# Designing a minibinder against a Xanthomonas PAS domain S-box protein

A tyrosine ends the target chain, on one of two strands that offer their backbones to a binder. The target comes from a Xanthomonas PAS domain S-box protein. The starting design, an 86-residue minibinder, lays its own strand between those two and rests its first and third helices against a neighboring target helix.

Target sequence: MRLSHLLGRVFSFWGRGLQHKVAAVDRVMAVIEFDLDGRILDANSNFLALMGYRLDEVVGQHHRMFVTAADRDSESYRHFWEGLRRGDFNAGRFCRLDRRGHEVWINASY

Starting binder: MTREERRELLREVFREMAEEYRAAGDPNAELLARLAEDPDDEEAVLEFLEVFGRLRREVARERHRARGDPRIIYLAAYDPPDDDDQ

Folding the sequences together gives this model.
Amino acid sequence: MRLSHLLGRVFSFWGRGLQHKVAAVDRVMAVIEFDLDGRILDANSNFLALMGYRLDEVVGQHHRMFVTAADRDSESYRHFWEGLRRGDFNAGRFCRLDRRGHEVWINASY
Amino acid sequence: MTREERRELLREVFREMAEEYRAAGDPNAELLARLAEDPDDEEAVLEFLEVFGRLRREVARERHRARGDPRIIYLAAYDPPDDDDQ
């Protein structure tokens, strides 16, 4: 048995525990993932149901698609993304827009 | 699913998580127990997002490491506006 195979089994055990914890988070949370430019990489079924989208409608698009017109052009929104790129933690209550343009208020962490 | 059905699902999931974490001796079991009692406890929700959002972000970063892009995790607790259907 190669050392890399044995280490892979050990890390899979630890990674499996972390994946289990993440799966539990995804059961209770709407989750969406972005790159540093704000492009959408993935979203879970809870997020898609909450916002009224299909996955293929959001992947590759920008986070600004969920933000009101007034906010998406604001200095505050620019600073929000600049902070996230630096690694700043940002948690609070946010107003977002679903597919039909209705306001959805969420408690979120970035 | 109705708002109340969703809340009950959240309570059940948080109970399961709290039991698992308690068995492992993880102090975050107490936070999860608070959320099992009240999934709309805003202080507990924000703490959950901070703690578990960080873990979820780390998993996302590992998954996308080959792309060289760190992940930013956008997590939300359920907070339905239909509380105002008066």

All structures and outcomes here are computed predictions of the interface, untested by experiment. Each variant is made by mutating the running best, the best binder design so far.

## The binder strand and its neighboring helices

Relative to the starting design, Glu20→Pro with Ile73→Val makes an about equivalent binder in the prediction. Proline gives up a hydrogen bond to target His20. Val73 pairs with the backbone of target Phe34 and touches target Leu84, partners of binder Ile72 at the start, which suggests that the strand has shifted. Neither mutation is kept.

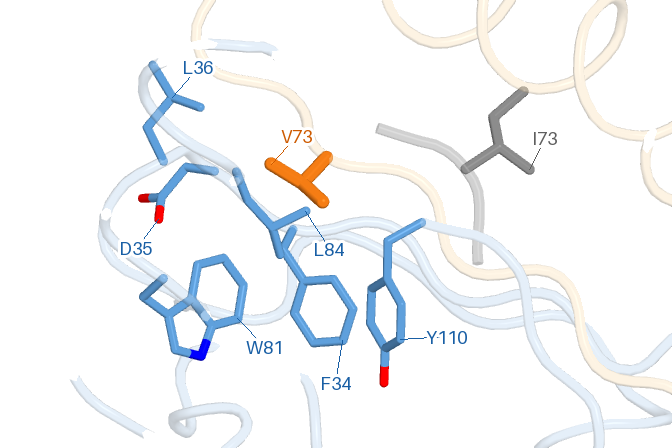
Ile73→Val near target Phe34 and Leu84, with the old binder laid onto the new pose, the old side chain gray, the new one orange and target residues blue. Throughout, dashed lines are the polar contacts of just the one model drawn; a bond that most other predictions lack is treated as absent in the text.

The Met17→Glu, Arg57→Gln variant is predicted to bind better. Position 17 still rests on target Ala24, and position 57 still hydrogen-bonds to the backbone of target Tyr110. Elsewhere, binder Arg54 gains contact with target Phe89, while binder His64 loses its bond to target Glu33. These small changes do not clearly explain the gain. Both mutations are carried forward.

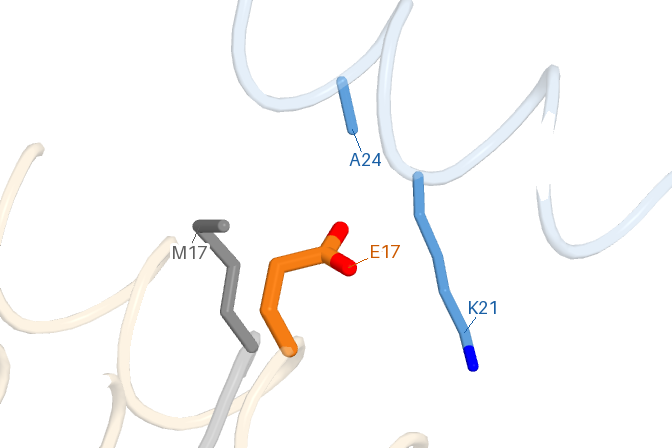
Met17→Glu beside target Lys21 and Ala24.

Judged against the running best, Arg6→Trp, Pro70→Arg and Ile73→Val together confer improved predicted binding. Trp6 lies against target Val28, which arginine only grazed. In the loop before the binder strand, Arg70 keeps contact with target Leu36 and adds a hydrogen bond to the backbone of target Arg85. Val73 touches target Glu33, as isoleucine did. Either new contact could help, and all three mutations are kept.

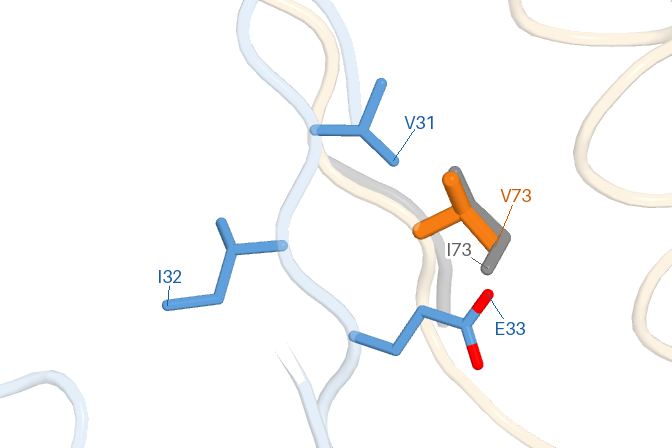
Ile73→Val beside target Val31, Ile32 and Glu33.

## The loop leading into the strand

Per the model, binding after Glu58→Pro and Arg70→His moves downward. His70 makes no lasting contact, losing both target Leu36 and Arg85, and binder Arg71 loses its salt bridge to target Glu33. Position 58 hardly reaches the target in either form, but proline lacks a backbone NH and may disturb the third helix. The running best stands.

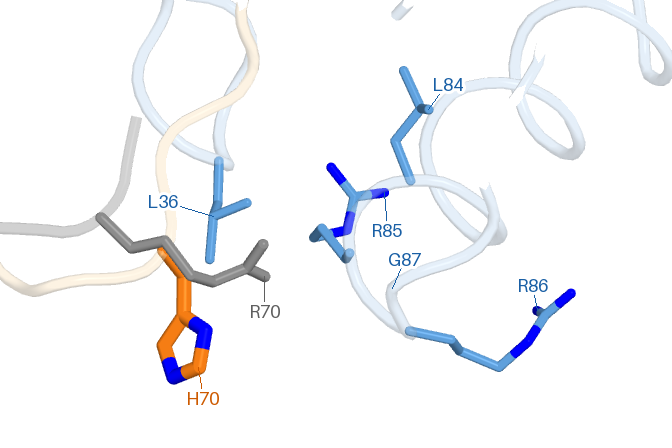
Arg70→His near target Leu36, Leu84 and Arg85.

With the running best as the baseline, Leu46→Phe plus Arg70→Trp greatly lowers predicted affinity. Phe46 loses the contacts that leucine made with target Gly92 and Asn107, perhaps because a rigid ring fits poorly there. Trp70 still touches target Leu36 but lacks arginine's bond to the target backbone. Either loss may matter, and both mutations are dropped.

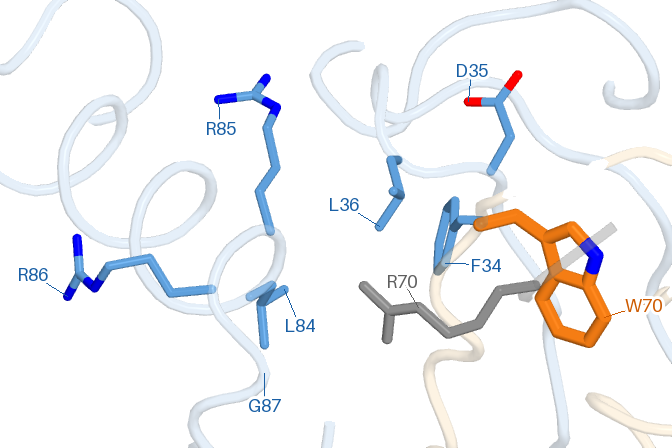
Arg70→Trp near target Leu36 and Arg85.

## The strand's hydrophobic face and its surroundings

Tyr74→Ile yields a binder expected to grip the target less firmly. Tyr74 projects from the binder strand into a hydrophobic cluster of target Ile32, Phe34, Phe47, Ala108 and Tyr110. Isoleucine preserves the backbone pairing with target Ile32 but no longer reaches Phe47 or Ala108. The shorter, β-branched side chain probably underfills this space, so tyrosine stays.

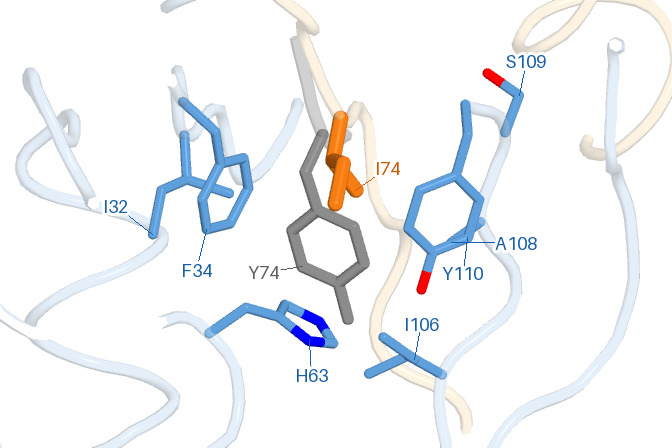
Tyr74→Ile among target Ile32, Phe34, Ala108 and Tyr110.

Relative to the running best, Phe52→Trp with Arg71→Trp makes a far poorer predicted binder. Position 52 stays on target Val25. Trp71 leaves target Glu33 and Leu41 for Leu36 and Leu84, sacrificing the salt bridge. Binder Ile72 loses target Leu84, and binder Arg70 loses its bond to target Arg85, suggesting that the large ring displaces its neighbors. The pair is discarded.

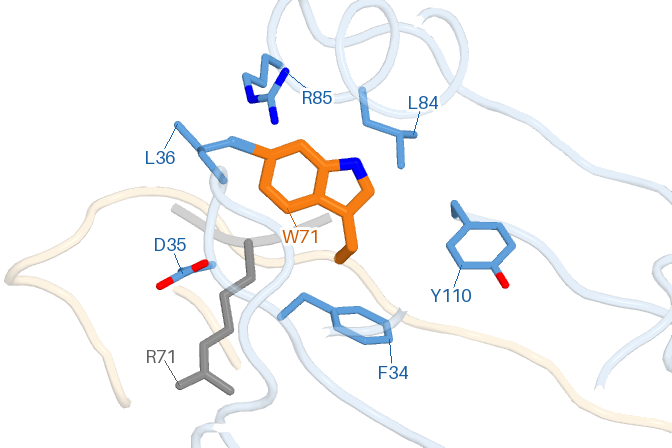
Arg71→Trp near target Leu36 and Leu84, with the old binder laid onto the new pose.

The Tyr74→Met variant is predicted to bind better. Methionine retains the backbone pairing and the contacts with target Ile32, Phe47, Ala108 and Tyr110, while exchanging Phe34 for Ile106. Binder Ala76 also settles against target Ile106 and Ala108. A long, flexible side chain plausibly reaches deeper than isoleucine and fits the cluster more easily than tyrosine. Met74 joins the running best.

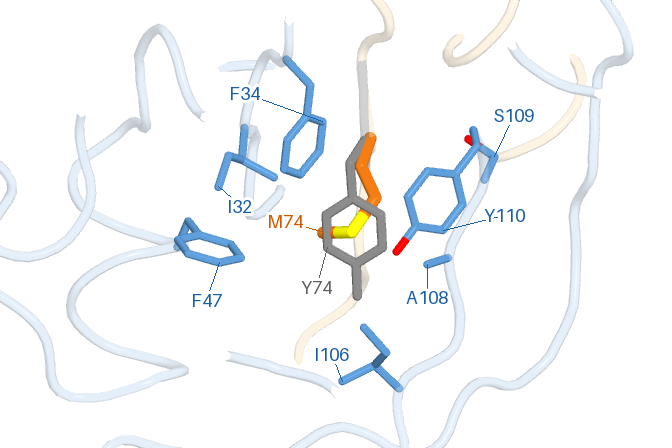
Tyr74→Met among target Ile32, Phe47, Ile106 and Tyr110.

Judged against this new running best, Leu10→Phe, Phe52→Met and Ile72→Trp confer greatly diminished predicted binding. Positions 10 and 52 keep their target partners, Val28 and Val25. Trp72 holds its backbone pairing but loses side-chain contact with target Phe34 and Trp81 and reaches Gly87 instead. Binder Arg70 loses its bonds to target Leu84 and Arg85. Crowding at position 72 is one possible cause, and none of the three is kept.

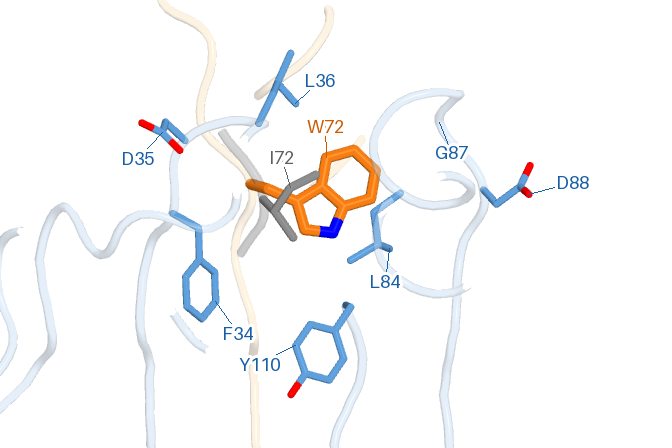
Ile72→Trp near target Phe34, Leu36, Leu84 and Gly87.

Per the model, binding after Leu55→Ile, Arg70→Glu and Arg71→Asn moves sharply downward. Ile55 keeps target Lys21 but loses Leu18. Glu70 cannot donate hydrogen bonds to the backbone carbonyls of target Leu84 and Arg85, and Asn71 offers target Glu33 a hydrogen bond in place of a salt bridge. A more negative loop probably suits this acidic neighborhood poorly. The variant is set aside.

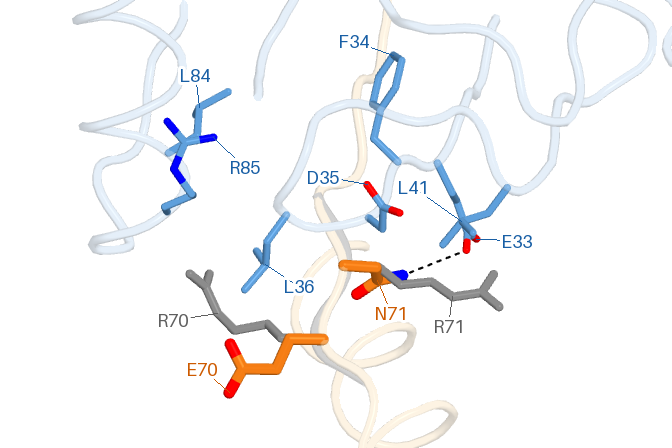
Arg70→Glu and Arg71→Asn near target Glu33, Leu36, Leu84 and Arg85.

With the running best as the baseline, Phe52→Asn, Ala77→Asn and Tyr78→Val lower computed affinity by a wide margin. Asn52 puts a polar amide against hydrophobic target Val25, a likely cost. Asn77 keeps the backbone bond to target Asn107. Val78 retains target Asn46 but trades Leu50 for Met29 and Ala30. Their effects cannot be separated, and all are dropped.

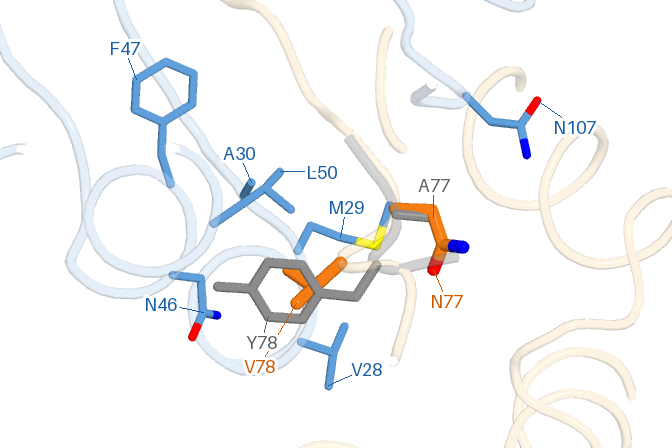
Tyr78→Val and Ala77→Asn near target Met29, Asn46, Leu50 and Asn107.

Glu17→Val, Phe48→Leu and Leu75→Ser yield a binder expected to grip far less firmly. Val17 loses target Ala24, and Leu48 keeps target Met29 but loses Val25. Ser75 still pairs with the backbone of target Ser109, yet no longer covers target Val25 and Val31. Backbone pairing seems unable to compensate for so much lost hydrophobic contact. The running best is unchanged.

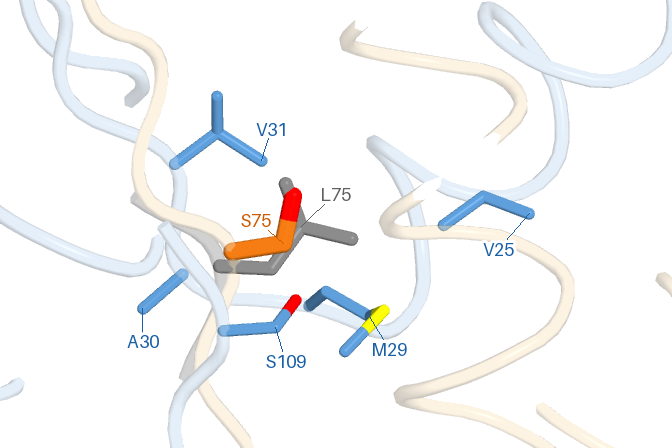
Leu75→Ser near target Val25, Val31 and Ser109.

## The helical faces and adjoining loops

Relative to the running best, Leu46→Met makes a better predicted binder. From the binder's third helix, leucine touches only target Asn107 at this stage, whereas methionine also reaches Ala91 and Gly92. Its flexible chain may lie across these small residues more readily than branched leucine or the phenylalanine tried earlier. Met46 is carried forward.

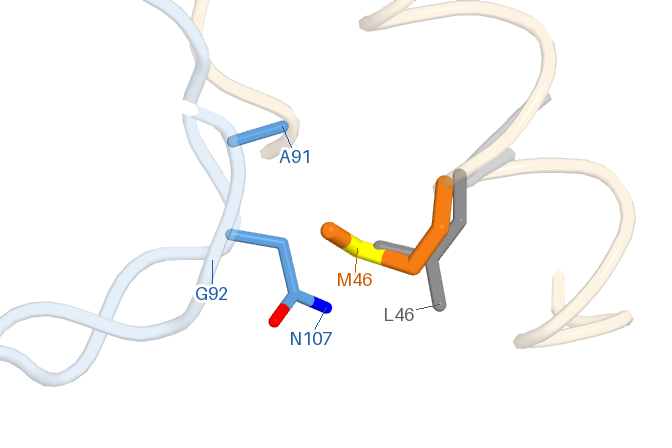
Leu46→Met beside target Ala91, Gly92 and Asn107.

The Val13→Glu, Arg56→Tyr, Arg70→His variant is predicted to bind far worse. Glu13 gains a salt bridge to target Arg27. Tyr56, however, exchanges salt bridges with target Asp26 and Glu33 for contact with Val22, Val25 and Val31, and His70 loses the bonds to target Leu84 and Arg85. The new contacts apparently fail to replace what the two arginines supply, and the variant is dropped.

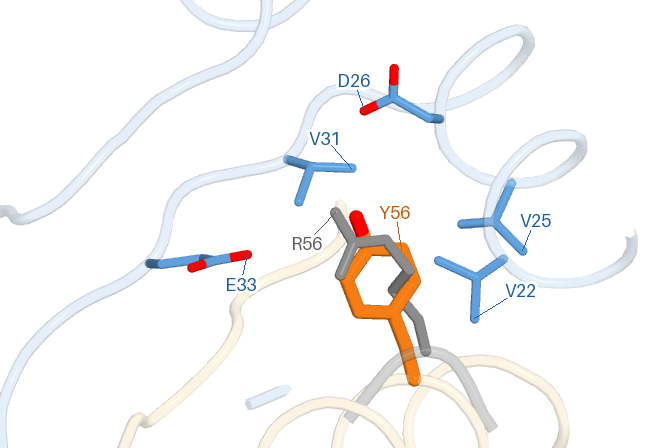
Arg56→Tyr among target Val22, Val25, Asp26, Val31 and Glu33.

Judged against the running best, Gly53→Thr confers essentially no change in predicted binding. Threonine adds a hydrogen bond to target Ser109 and contacts with Ser109 and Tyr110. Meanwhile, binder Leu49 loses its bond to that serine, and binder Glu50 and Ile72 lose target Phe89 and Tyr110, respectively. Gains and losses seem to cancel, and glycine stays.

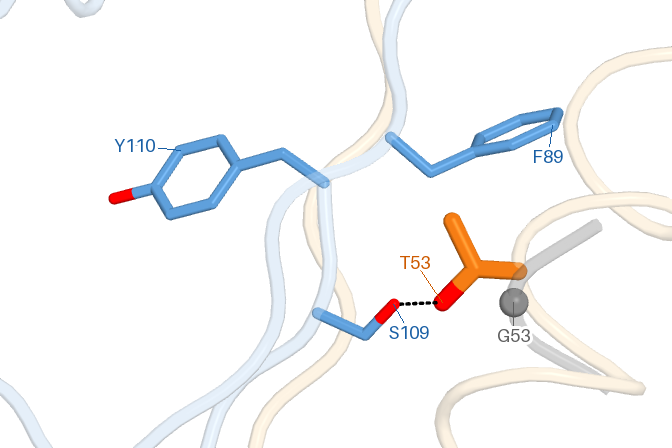
Gly53→Thr near target Phe89, Ser109 and Tyr110.

Per the model, binding after Ala60→Trp, Arg65→His and Val73→Ile moves steeply downward. Positions 60 and 65 have little contact with the target before or after, and position 73 stays on target Glu33, so the local contacts explain little. Binder Leu55 and Leu75 lose target Val22 and Val31, respectively, which may reflect a broader shift. None of these mutations is kept.

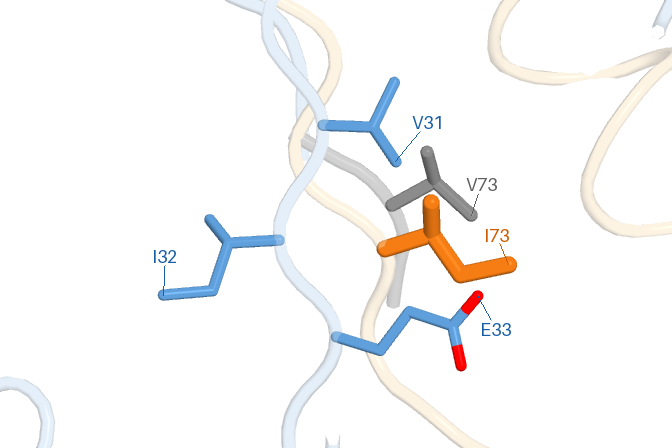
Val73→Ile beside target Val31, Ile32 and Glu33.

With the running best as the baseline, Ala60→Met plus Arg70→Pro greatly lowers modelled affinity. Met60 gains contact with target Glu33. Proline, the starting residue at position 70, touches target Leu36 but cannot donate hydrogen bonds to target Leu84 and Arg85. This again points to a role for Arg70, although it is not changed alone. The running best stands.

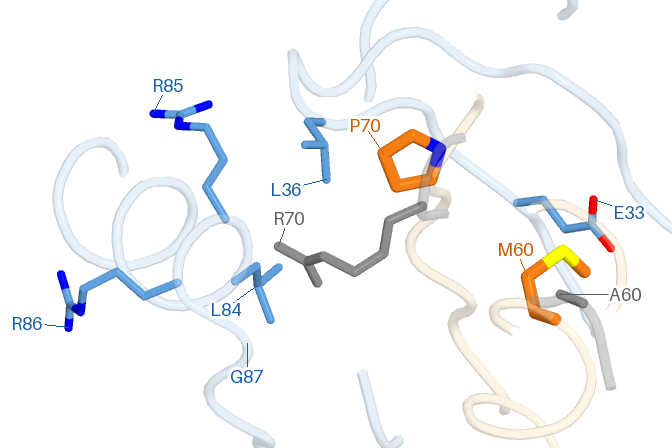
Arg70→Pro and Ala60→Met with target Glu33, Leu36, Leu84 and Arg85.

Phe48→Glu with Ala77→Asn yields a binder expected to hold the target much less firmly. Position 48 still touches target Met29, and position 77 still pairs with target Asn107. Burying a carboxylate against methionine is probably costly, however, and asparagine may fit less well than the small alanine. Both mutations are discarded.

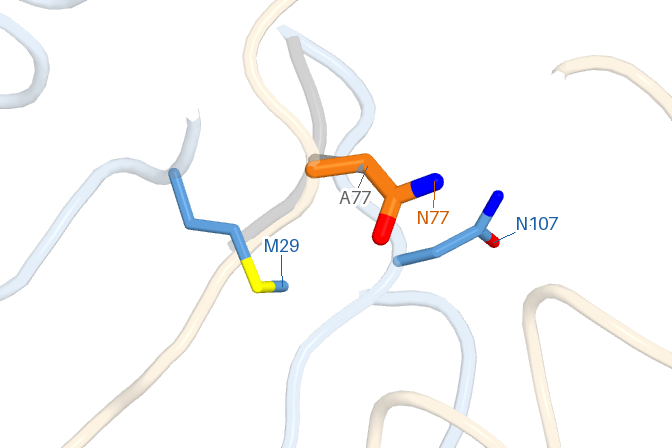
Ala77→Asn near target Met29 and Asn107.

Relative to the running best, Tyr21→Ile makes a poorer predicted binder. In the binder's first helix, tyrosine lies along target Lys21 and hydrogen-bonds to its backbone. Isoleucine does neither and touches target Phe13 instead, while binder Asp26 loses its salt bridge to the same lysine. Tyrosine's reach and hydroxyl probably suit this site, and it is retained.

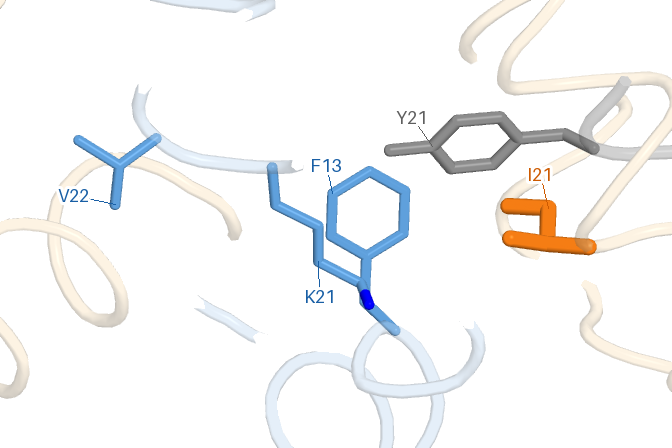
Tyr21→Ile near target Phe13, Lys21 and Val22.

## The whole interface

The best design overall is the Leu46→Met variant, which also carries Arg6→Trp, Met17→Glu, Arg57→Gln, Pro70→Arg, Ile73→Val and Tyr74→Met. It is predicted to bind far better than the starting design.

Final binder: MTREEWRELLREVFREEAEEYRAAGDPNAELLARLAEDPDDEEAVMEFLEVFGRLRQEVARERHRARGDRRIVMLAAYDPPDDDDQ

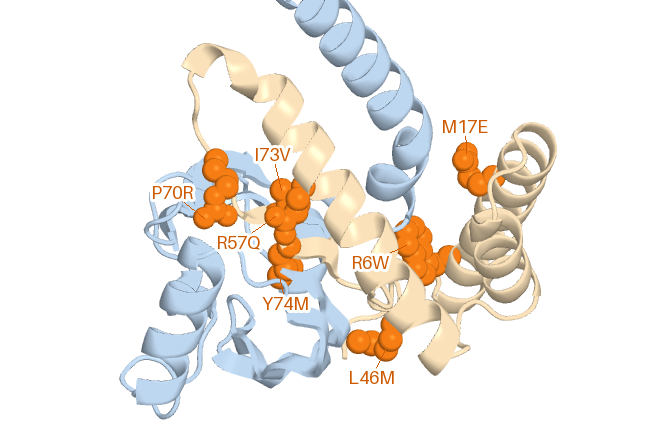
The final complex, with the target pale blue, the binder pale orange and side chains that differ from the start as orange spheres.

The predictions favor a binder whose residues 72 to 77 pair with the backbone of target Phe34, Ile32 and Ala30 on one side, and Ser109 and Asn107 on the other. The clearest side-chain preferences come from single mutations in the binder: flexible methionine at 74 for the hydrophobic cluster, methionine at 46 for the surface around target Gly92, and tyrosine over isoleucine at 21.

Combined mutations give less certain guidance. They favor aliphatic residues at binder positions 72 and 75, and phenylalanines at 48 and 52 against target Met29 and Val25. They also favor binder arginines at 56 and 71 for the acidic patch of target Asp26 and Glu33, and at 70 for the backbone of target Leu84 and Arg85.

The predictions argue against replacing those arginines, putting polar groups at binder positions 48, 52 or 75, shortening position 74 to isoleucine, or introducing tryptophan at positions 70 to 72.